The target is a hemerythrin domain-containing protein from Acidobacteriota.

Target sequence: MPRRHDSLIPLSHQHQHALALAVIIRRRFGVENGEDAWLEEMLAKAQNAYRAELAGHFEVEESVLFPEMERNLGKLDLVAELLVVHQKLHVIIKGLETNPALSGLDELSALLEAHVHKEERRLFAEFEARMPADEALKIGREIDARLKKVCPGI

Starting minibinder: MSKEEKIKIFSEVLKSNSGDSKEAVEDIVDIAKLAPDDEEELIKVLTEVLKGNSKLLKKVIEAIKNS

The two are predicted to dock like this:
Amino acid sequence: MPRRHDSLIPLSHQHQHALALAVIIRRRFGVENGEDAWLEEMLAKAQNAYRAELAGHFEVEESVLFPEMERNLGKLDLVAELLVVHQKLHVIIKGLETNPALSGLDELSALLEAHVHKEERRLFAEFEARMPADEALKIGREIDARLKKVCPGI
Amino acid sequence: MSKEEKIKIFSEVLKSNSGDSKEAVEDIVDIAKLAPDDEEELIKVLTEVLKGNSKLLKKVIEAIKNS
Repeated sequence: MPRRHDSLIPLSHQHQHALALAVIIRRRFGVENGEDAWLEEMLAKAQNAYRAELAGHFEVEESVLFPEMERNLGKLDLVAELLVVHQKLHVIIKGLETNPALSGLDELSALLEAHVHKEERRLFAEFEARMPADEALKIGREIDARLKKVCPGI
Repeated sequence: MSKEEKIKIFSEVLKSNSGDSKEAVEDIVDIAKLAPDDEEELIKVLTEVLKGNSKLLKKVIEAIKNS
């Protein structure tokens, strides 16, 4: 398999966890024990993932990766798109805490899955194709350091 | 993800009757590719998940190597 640029590996590992959660929700893994119990379990998983990784993941992308890519490459319409999706994900997850619903979980799952694929297939590909090597390494060190500060599960 | 978590998730994705086996393989490949540090470990996980279905196992391994 092609190797992800070392500077992006920590973010891709978090994407693996997020994508697995999205697929579990979409495929209804574990729902046989009852829909209400399943909903409660998936909400707990989503809240834990958000607290442990996703909130910090979005913060590091917004404060380090996105600004540094645009400083080096110029304005990227893709970054504007991704920022909108981050806000939608915050709203959906917070809304599920107060109004749990299967439709909200499905919205979360679909949006999260599409978002992970967009970052991996488009944003990270752009980084790997266009970022100067020395800048990519500097950004990777900053990403790693910031993730350790803002993601309790790291 | 731990090896055991991957086995559990991939087994359930393959047992799902919500789609065909092609979609299940694509989901597994997409998840696996995001932590590709040990291809040998991934093949061991997939071999355990797909024991008894060597045709599908070969298809999945080829999809991972060609991605």

Every structure and outcome here is computed, not measured, and comes from comparing predicted interfaces.

Is it worth changing the binder's Ala32 to Asn, at a second-helix position that only grazes the target's Gln16? Not for binding; no change is predicted. The binder sits differently, but Asn32 still only brushes Gln16, so the starting design remains the current lead.

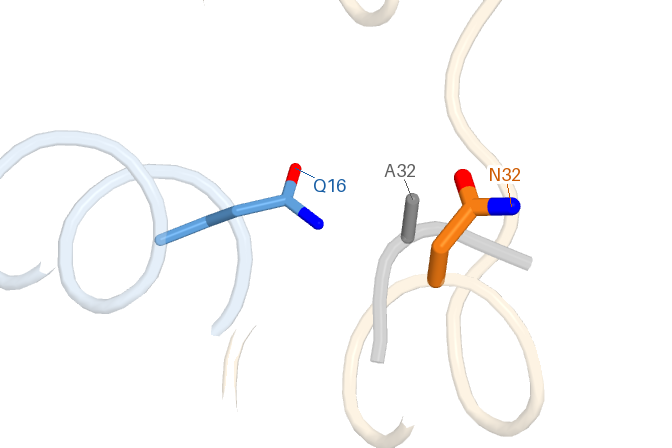
Ala32 to Asn near the target's Gln16, with the old binder overlaid on the new pose, the old side chain gray, the new one orange and target residues blue. These views use one predicted model apiece and draw its polar contacts as dashes; the discussion ignores those that don't recur across predictions.

Do Asp30 to Glu, Ile31 to Leu and Ala35 to Phe together improve affinity? The binder's Asp30 lies against the target's His117 and forms a salt bridge with Arg121, Ile31 packs against Gln16, Leu19, Ala20 and Val23, and Ala35 skims His13 and Gln16. No, predicted affinity drops sharply. The mutant has no reliable pose to inspect. A ring at position 35 may be too bulky, but any of the three could be responsible.

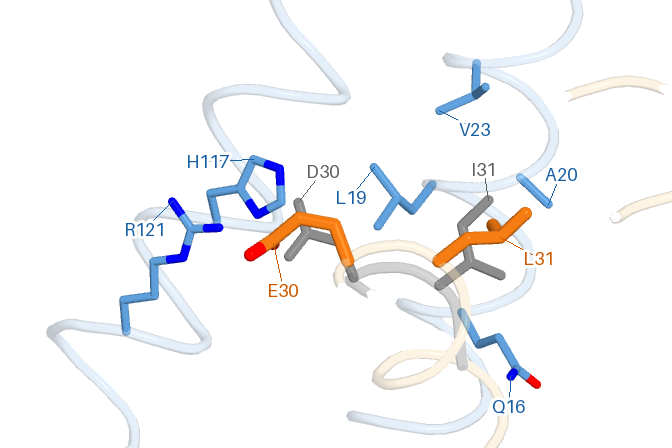
Ile31 to Leu and Asp30 to Glu, overlaid on the earlier pose by the target's Gln16, Leu19, Val23, His117 and Arg121.

Do Leu34 to Phe and Asp37 to Glu raise, lower or preserve binding? The binder's Leu34 rests on the target's His15, Gln16, Leu19 and Glu120, while Asp37 has no lasting contact. They are predicted to preserve it. Phe34 trades His15 and Gln16 for His117 and a backbone hydrogen bond to Ser12, and Glu37 just reaches His13. Gains and losses, here and along the first helix, may cancel. Neither mutation is kept.

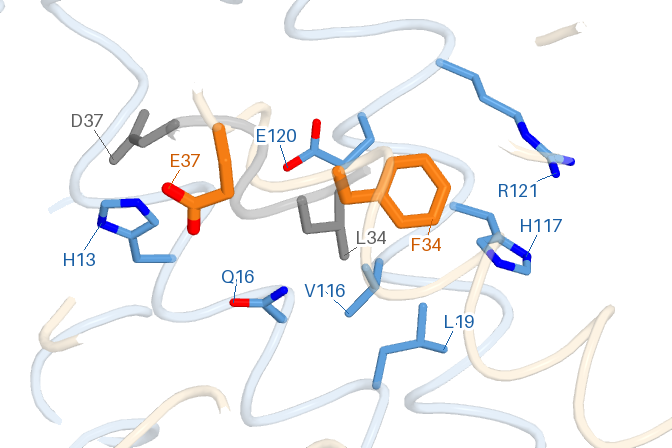
Leu34 to Phe and Asp37 to Glu, with the target's His13, Leu19, His117 and Glu120.

How does a mutant with Ser16 to Ala and Ile31 to Val fare? The binder's Ser16, in the first helix, hydrogen-bonds to the target's Arg27, and Ile31 covers the stretch from Gln16 to Val23. It fares better in the prediction and becomes the current lead. Ala16 packs against Ile24 and Arg27. Val31 keeps Gln16, Leu19 and the backbone hydrogen bond to Gln16, and the binder's Glu12 gains a salt bridge to Lys45. Compact nonpolar side chains may seat the helices better, though neither mutation is tested alone.

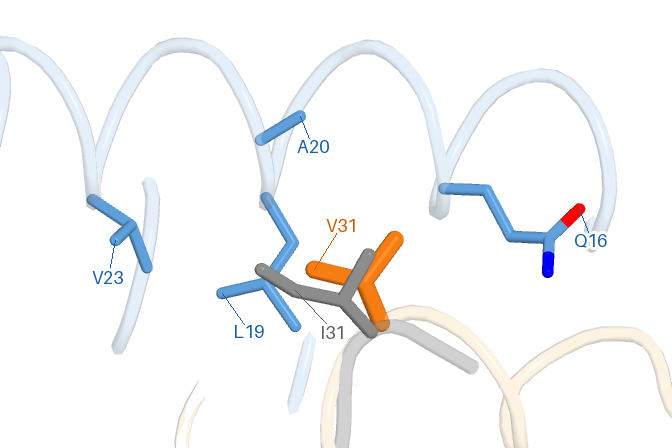
Ile31 to Val beside the target's Gln16, Leu19, Ala20 and Val23.

How do Lys15 to Tyr and Leu34 to Tyr change affinity? The binder's Lys15 leans on the target's Phe29, and Leu34 occupies its site by Leu19, now with a backbone hydrogen bond to Ser12. They probably lower it greatly, and the model finds no convincing pose. Phe was tolerated at position 34, so ring size alone is a poor explanation. The added hydroxyl or Tyr15 could be at fault.

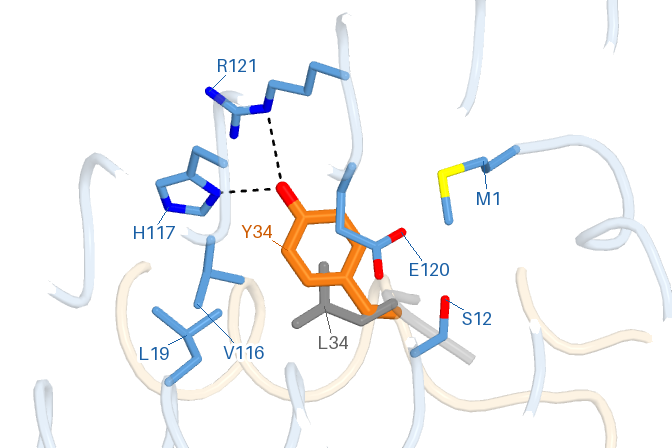
Leu34 to Tyr, with the target's Ser12, Leu19, His117 and Glu120.

Should a mutant with Ala35 to Glu, Pro36 to Leu and Asp37 to Gly bind worse than the current lead? In this binder loop, Ala35 nestles against the target's Ser12, His13 and Gln16, Pro36 meets Met1 and Arg3, and Asp37 hydrogen-bonds to His13. Yes, it is predicted to bind far worse, with no trustworthy pose. Losing proline and adding glycine may loosen the loop, and Glu35 may crowd a tight spot.

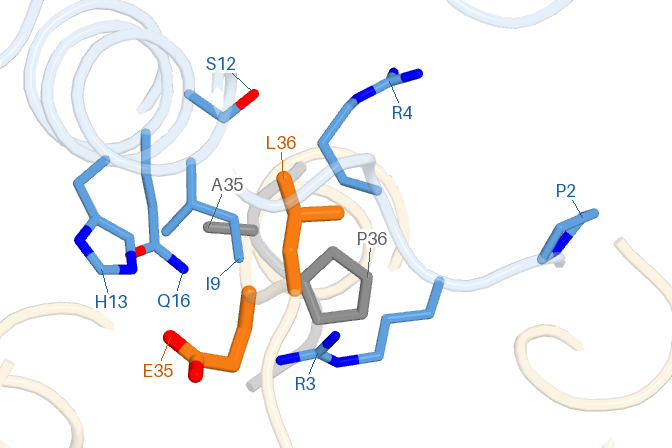
Pro36 to Leu and Ala35 to Glu near the target's Arg3, Ser12, His13 and Gln16.

Would Leu42 to Ile pay off, in the binder's third helix, where leucine hardly reaches the target's Met1? Not for binding; no change is expected. Ile42 makes the same faint contact, so the different branching probably goes unnoticed, and leucine stays.

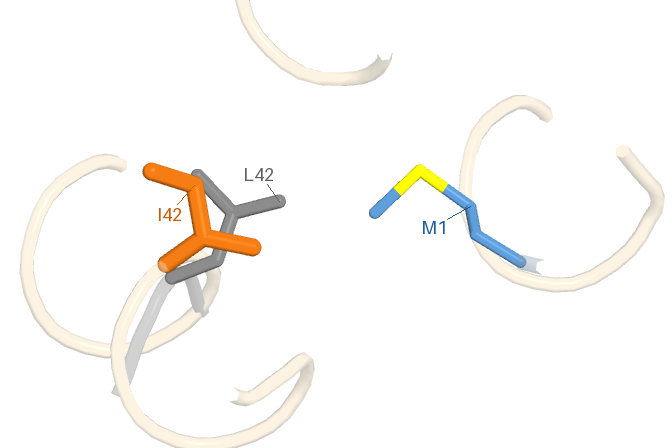
Leu42 to Ile near the target's Met1.

Does Leu34 to Ile improve affinity, where the binder's leucine lies against the target's His15, Gln16, Leu19 and Glu120? Yes, predicted affinity improves, and this mutant becomes the current lead. Ile34 keeps those partners and packs against Ser12 in place of the backbone hydrogen bond. This mutation stands alone, so it earns the credit. Branching closer to the backbone probably fits the site more snugly.

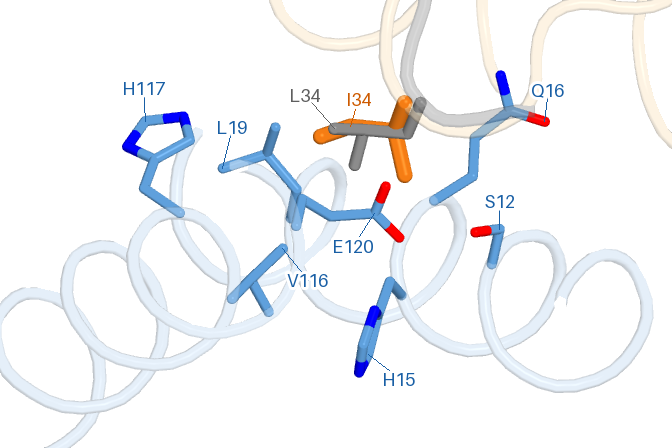
Leu34 to Ile among the target's Ser12, His15, Gln16, Leu19 and Glu120.

Do Met1 to Gln, Ile9 to Leu and Glu23 to Gln strengthen, weaken or maintain binding? The binder's Met1 and Ile9 both touch the target's His17, and Glu23 forms a salt bridge with Arg27. They are predicted to strengthen it, and all three enter the current lead. Gln1 hydrogen-bonds to Gln16 and His17, Leu9 spreads over Gln16, His17 and Ala20, and Gln23 meets Arg27 with a hydrogen bond instead. The richer contact around His17 is a plausible cause, but the contributions cannot be separated.

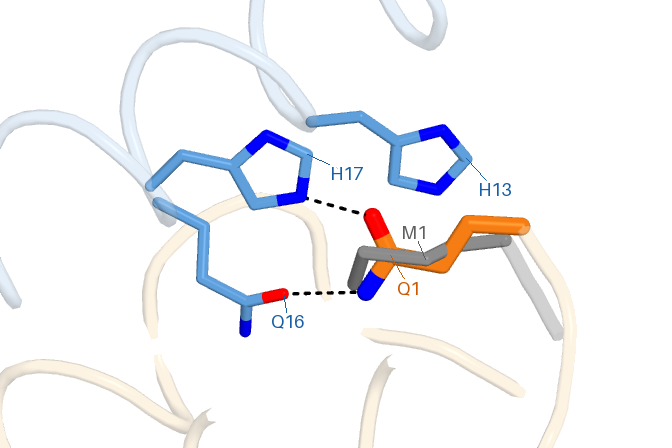
Met1 to Gln beside the target's His13, Gln16 and His17.

How does a mutant with Phe10 to Leu, Val31 to Met and Ser67 to Thr compare? The binder's Val31 packs against the target's Gln16, Leu19 and Ala20, while Phe10 grazes Gln16 and Ser67 grazes Met1. It is predicted to fare worse and is set aside. Met31 keeps the backbone hydrogen bond to Gln16 but no longer packs against it, and Leu10 and Thr67 lose touch with the target. Methionine may be too long here, or losing Phe10 may disturb the binder's own packing.

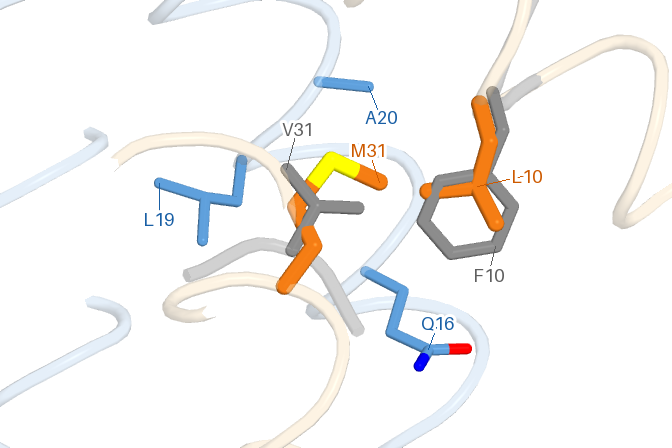
Val31 to Met and Phe10 to Leu, with the target's Gln16, Leu19 and Ala20.

What does Leu42 to Met do to affinity, given the binder leucine's faint contact with the target's Met1? It probably leaves it unchanged. Met42 brushes Gln16 instead, exchanging one marginal contact for another, and is not kept.

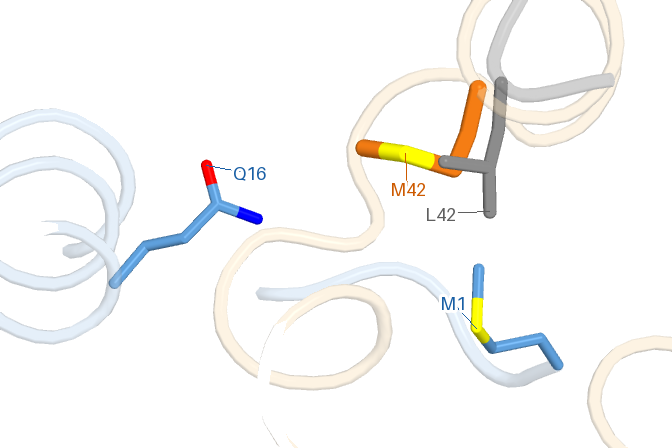
Leu42 to Met near the target's Met1 and Gln16.

Should Gln23 to Lys weaken binding, when the binder's glutamine rests on the target's Arg27 and hydrogen-bonds to it? No, predicted binding is about the same. Lys23 loses the hydrogen bond and brings two positive charges close, but it still packs against Arg27, as the binder's Asn17 now does too. That packing may offset the repulsion. Gln23 stays.

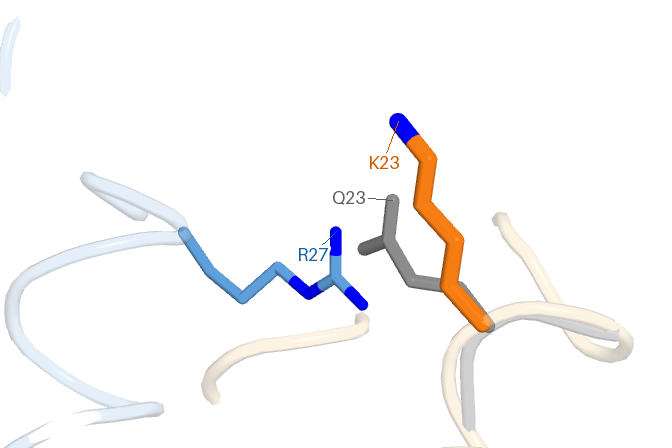
Gln23 to Lys beside the target's Arg27.

Is there anything to gain from Ile64 to Thr, where the binder's fourth helix packs against the target's Met1? Not for binding; no change is predicted. Thr64 nearly lets go of Met1, which suggests that this contact contributes little. The current lead keeps isoleucine.

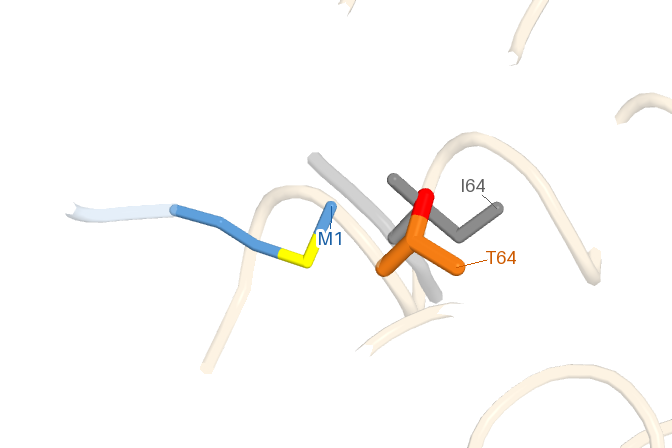
Ile64 to Thr near the target's Met1.

Do Lys6 to Glu, Pro36 to Thr and Ser67 to Ala improve affinity? The binder's Lys6 has no steady partner, Pro36 rests on the target's Met1, and Ser67 skims it. No, predicted affinity holds steady, and the mutant is passed over. Glu6 remains unpaired, while Thr36 and Ala67 both pack against Met1, again a seemingly unrewarding partner.

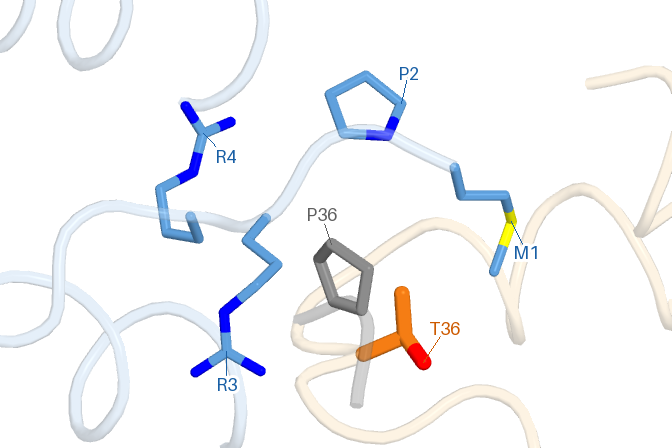
Pro36 to Thr by the target's Met1, Pro2, Arg3 and Arg4.

Do Gln1 to Ser, Glu12 to Gln and Ala16 to Phe raise, lower or preserve binding? The binder's Gln1 hydrogen-bonds to the target's Gln16 and His17, Glu12 forms a salt bridge with Lys45, and Ala16 touches Ile24. They are predicted to lower it, so none is kept. Phe16 reaches Ile24, Phe29, Glu41, Met42 and Lys45, but Ser1 loses glutamine's hydrogen bonds and Gln12 reduces the salt bridge to a hydrogen bond. The binder's Lys15 also leaves Phe29, and Asn17 loses a hydrogen bond to Arg27. The ring's extra contacts apparently do not cover these losses.

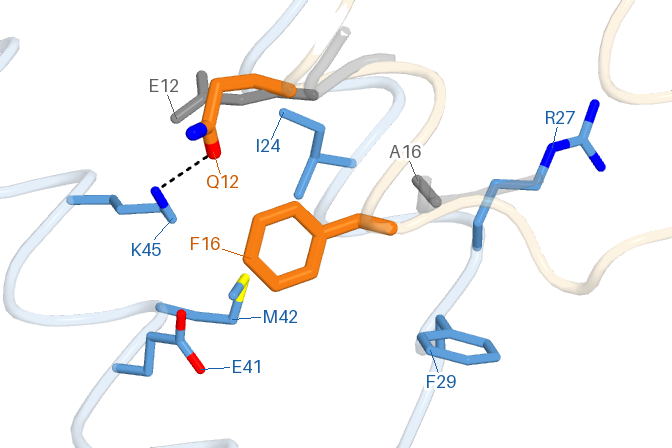
Ala16 to Phe and Glu12 to Gln, with the target's Ile24, Phe29, Met42 and Lys45.

How does a mutant with Lys6 to Glu, Ala35 to Ser and Pro36 to Thr fare? The binder's Lys6 is unengaged, Ala35 lies against the target's Ser12 and His13, and Pro36 against Met1. It fares better in the prediction and becomes the current lead. Thr36 now packs against Ile9 and His13 and hydrogen-bonds to His13, while Glu6 and Ser35 only graze Gln16. Glu6 and Thr36 brought no gain alongside Ala67, so Ser35 may help the loop settle where threonine can use its hydroxyl.

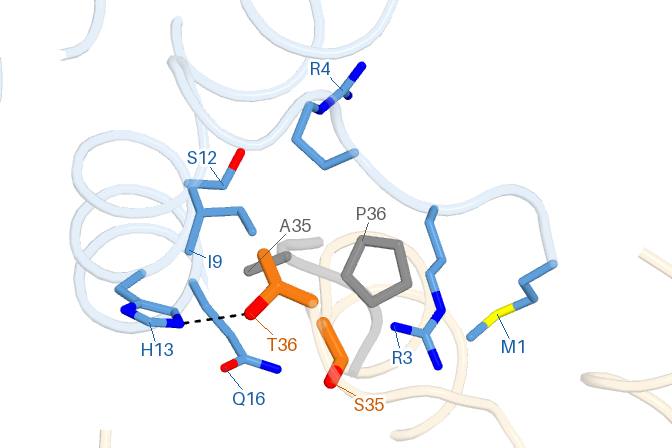
Pro36 to Thr and Ala35 to Ser, with the target's Ile9, Ser12, His13 and Gln16.

How do Asn53 to Glu and Ser67 to Ala change affinity? The binder's Asn53, in a loop, has no lasting target contact, and Ser67 scarcely meets the target's Met1. They probably leave it unchanged. Neither new residue engages the target, and neither is kept.

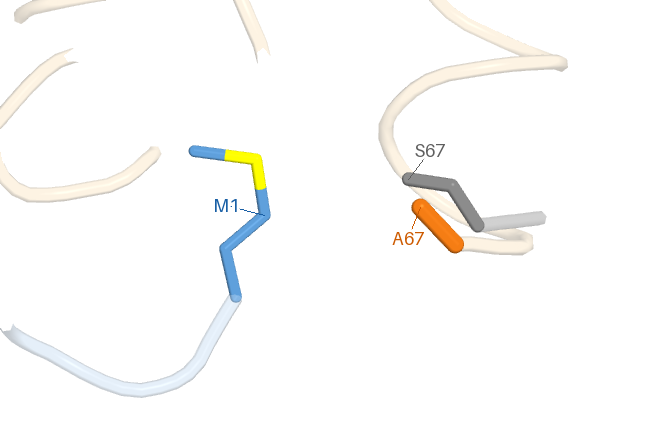
Ser67 to Ala near the target's Met1.

The best design is therefore the current lead, with Gln1, Glu6, Leu9, Ala16, Gln23, Val31, Ile34, Ser35 and Thr36. Its modelled interface is confident, and it is predicted to bind far better than the start.

Final sequence: QSKEEEIKLFSEVLKANSGDSKQAVEDIVDVAKISTDDEEELIKVLTEVLKGNSKLLKKVIEAIKNS

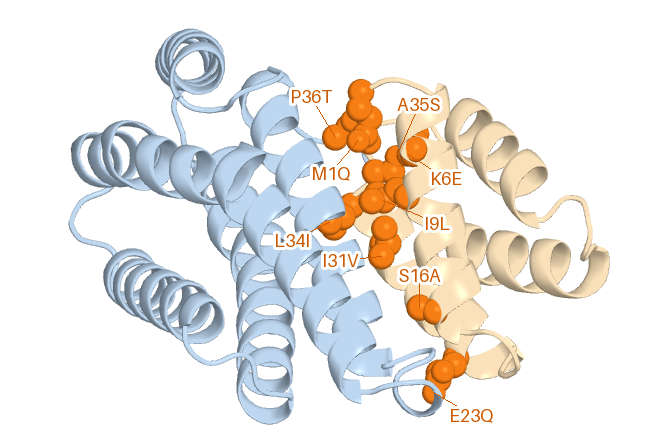
The whole final complex, with the target pale blue, the binder pale orange and the side chains that differ from the start as orange spheres.

So what does this target want? The predictions favor compact, branched nonpolar side chains on the binder's second helix, with Val31 and Ile34 against the target's Gln16 and Leu19. Ile34 is the only gain traced to a single mutation. On the first helix, they favor Leu9 over the target's His17 and Ala20, and a small Ala16 against Ile24.

Around that packing, they favor hydrogen-bonding side chains: the binder's Gln1 for the target's Gln16 and His17, and Thr36, next to a small residue at 35, for His13. The binder's Asp27 pairs with the target's Arg26 and Arg27, and Asp30 with Arg121, though neither is tested alone. Position 23 seems to need no negative charge.

The predictions argue against mutants with Phe or Glu at 35, Leu or Met at 31, Tyr at 15 and 34, or Phe at 16, although each came with other mutations that may share the blame. Adjusting contacts with the target's Met1 from binder positions 42, 64 and 67 is expected to bring little.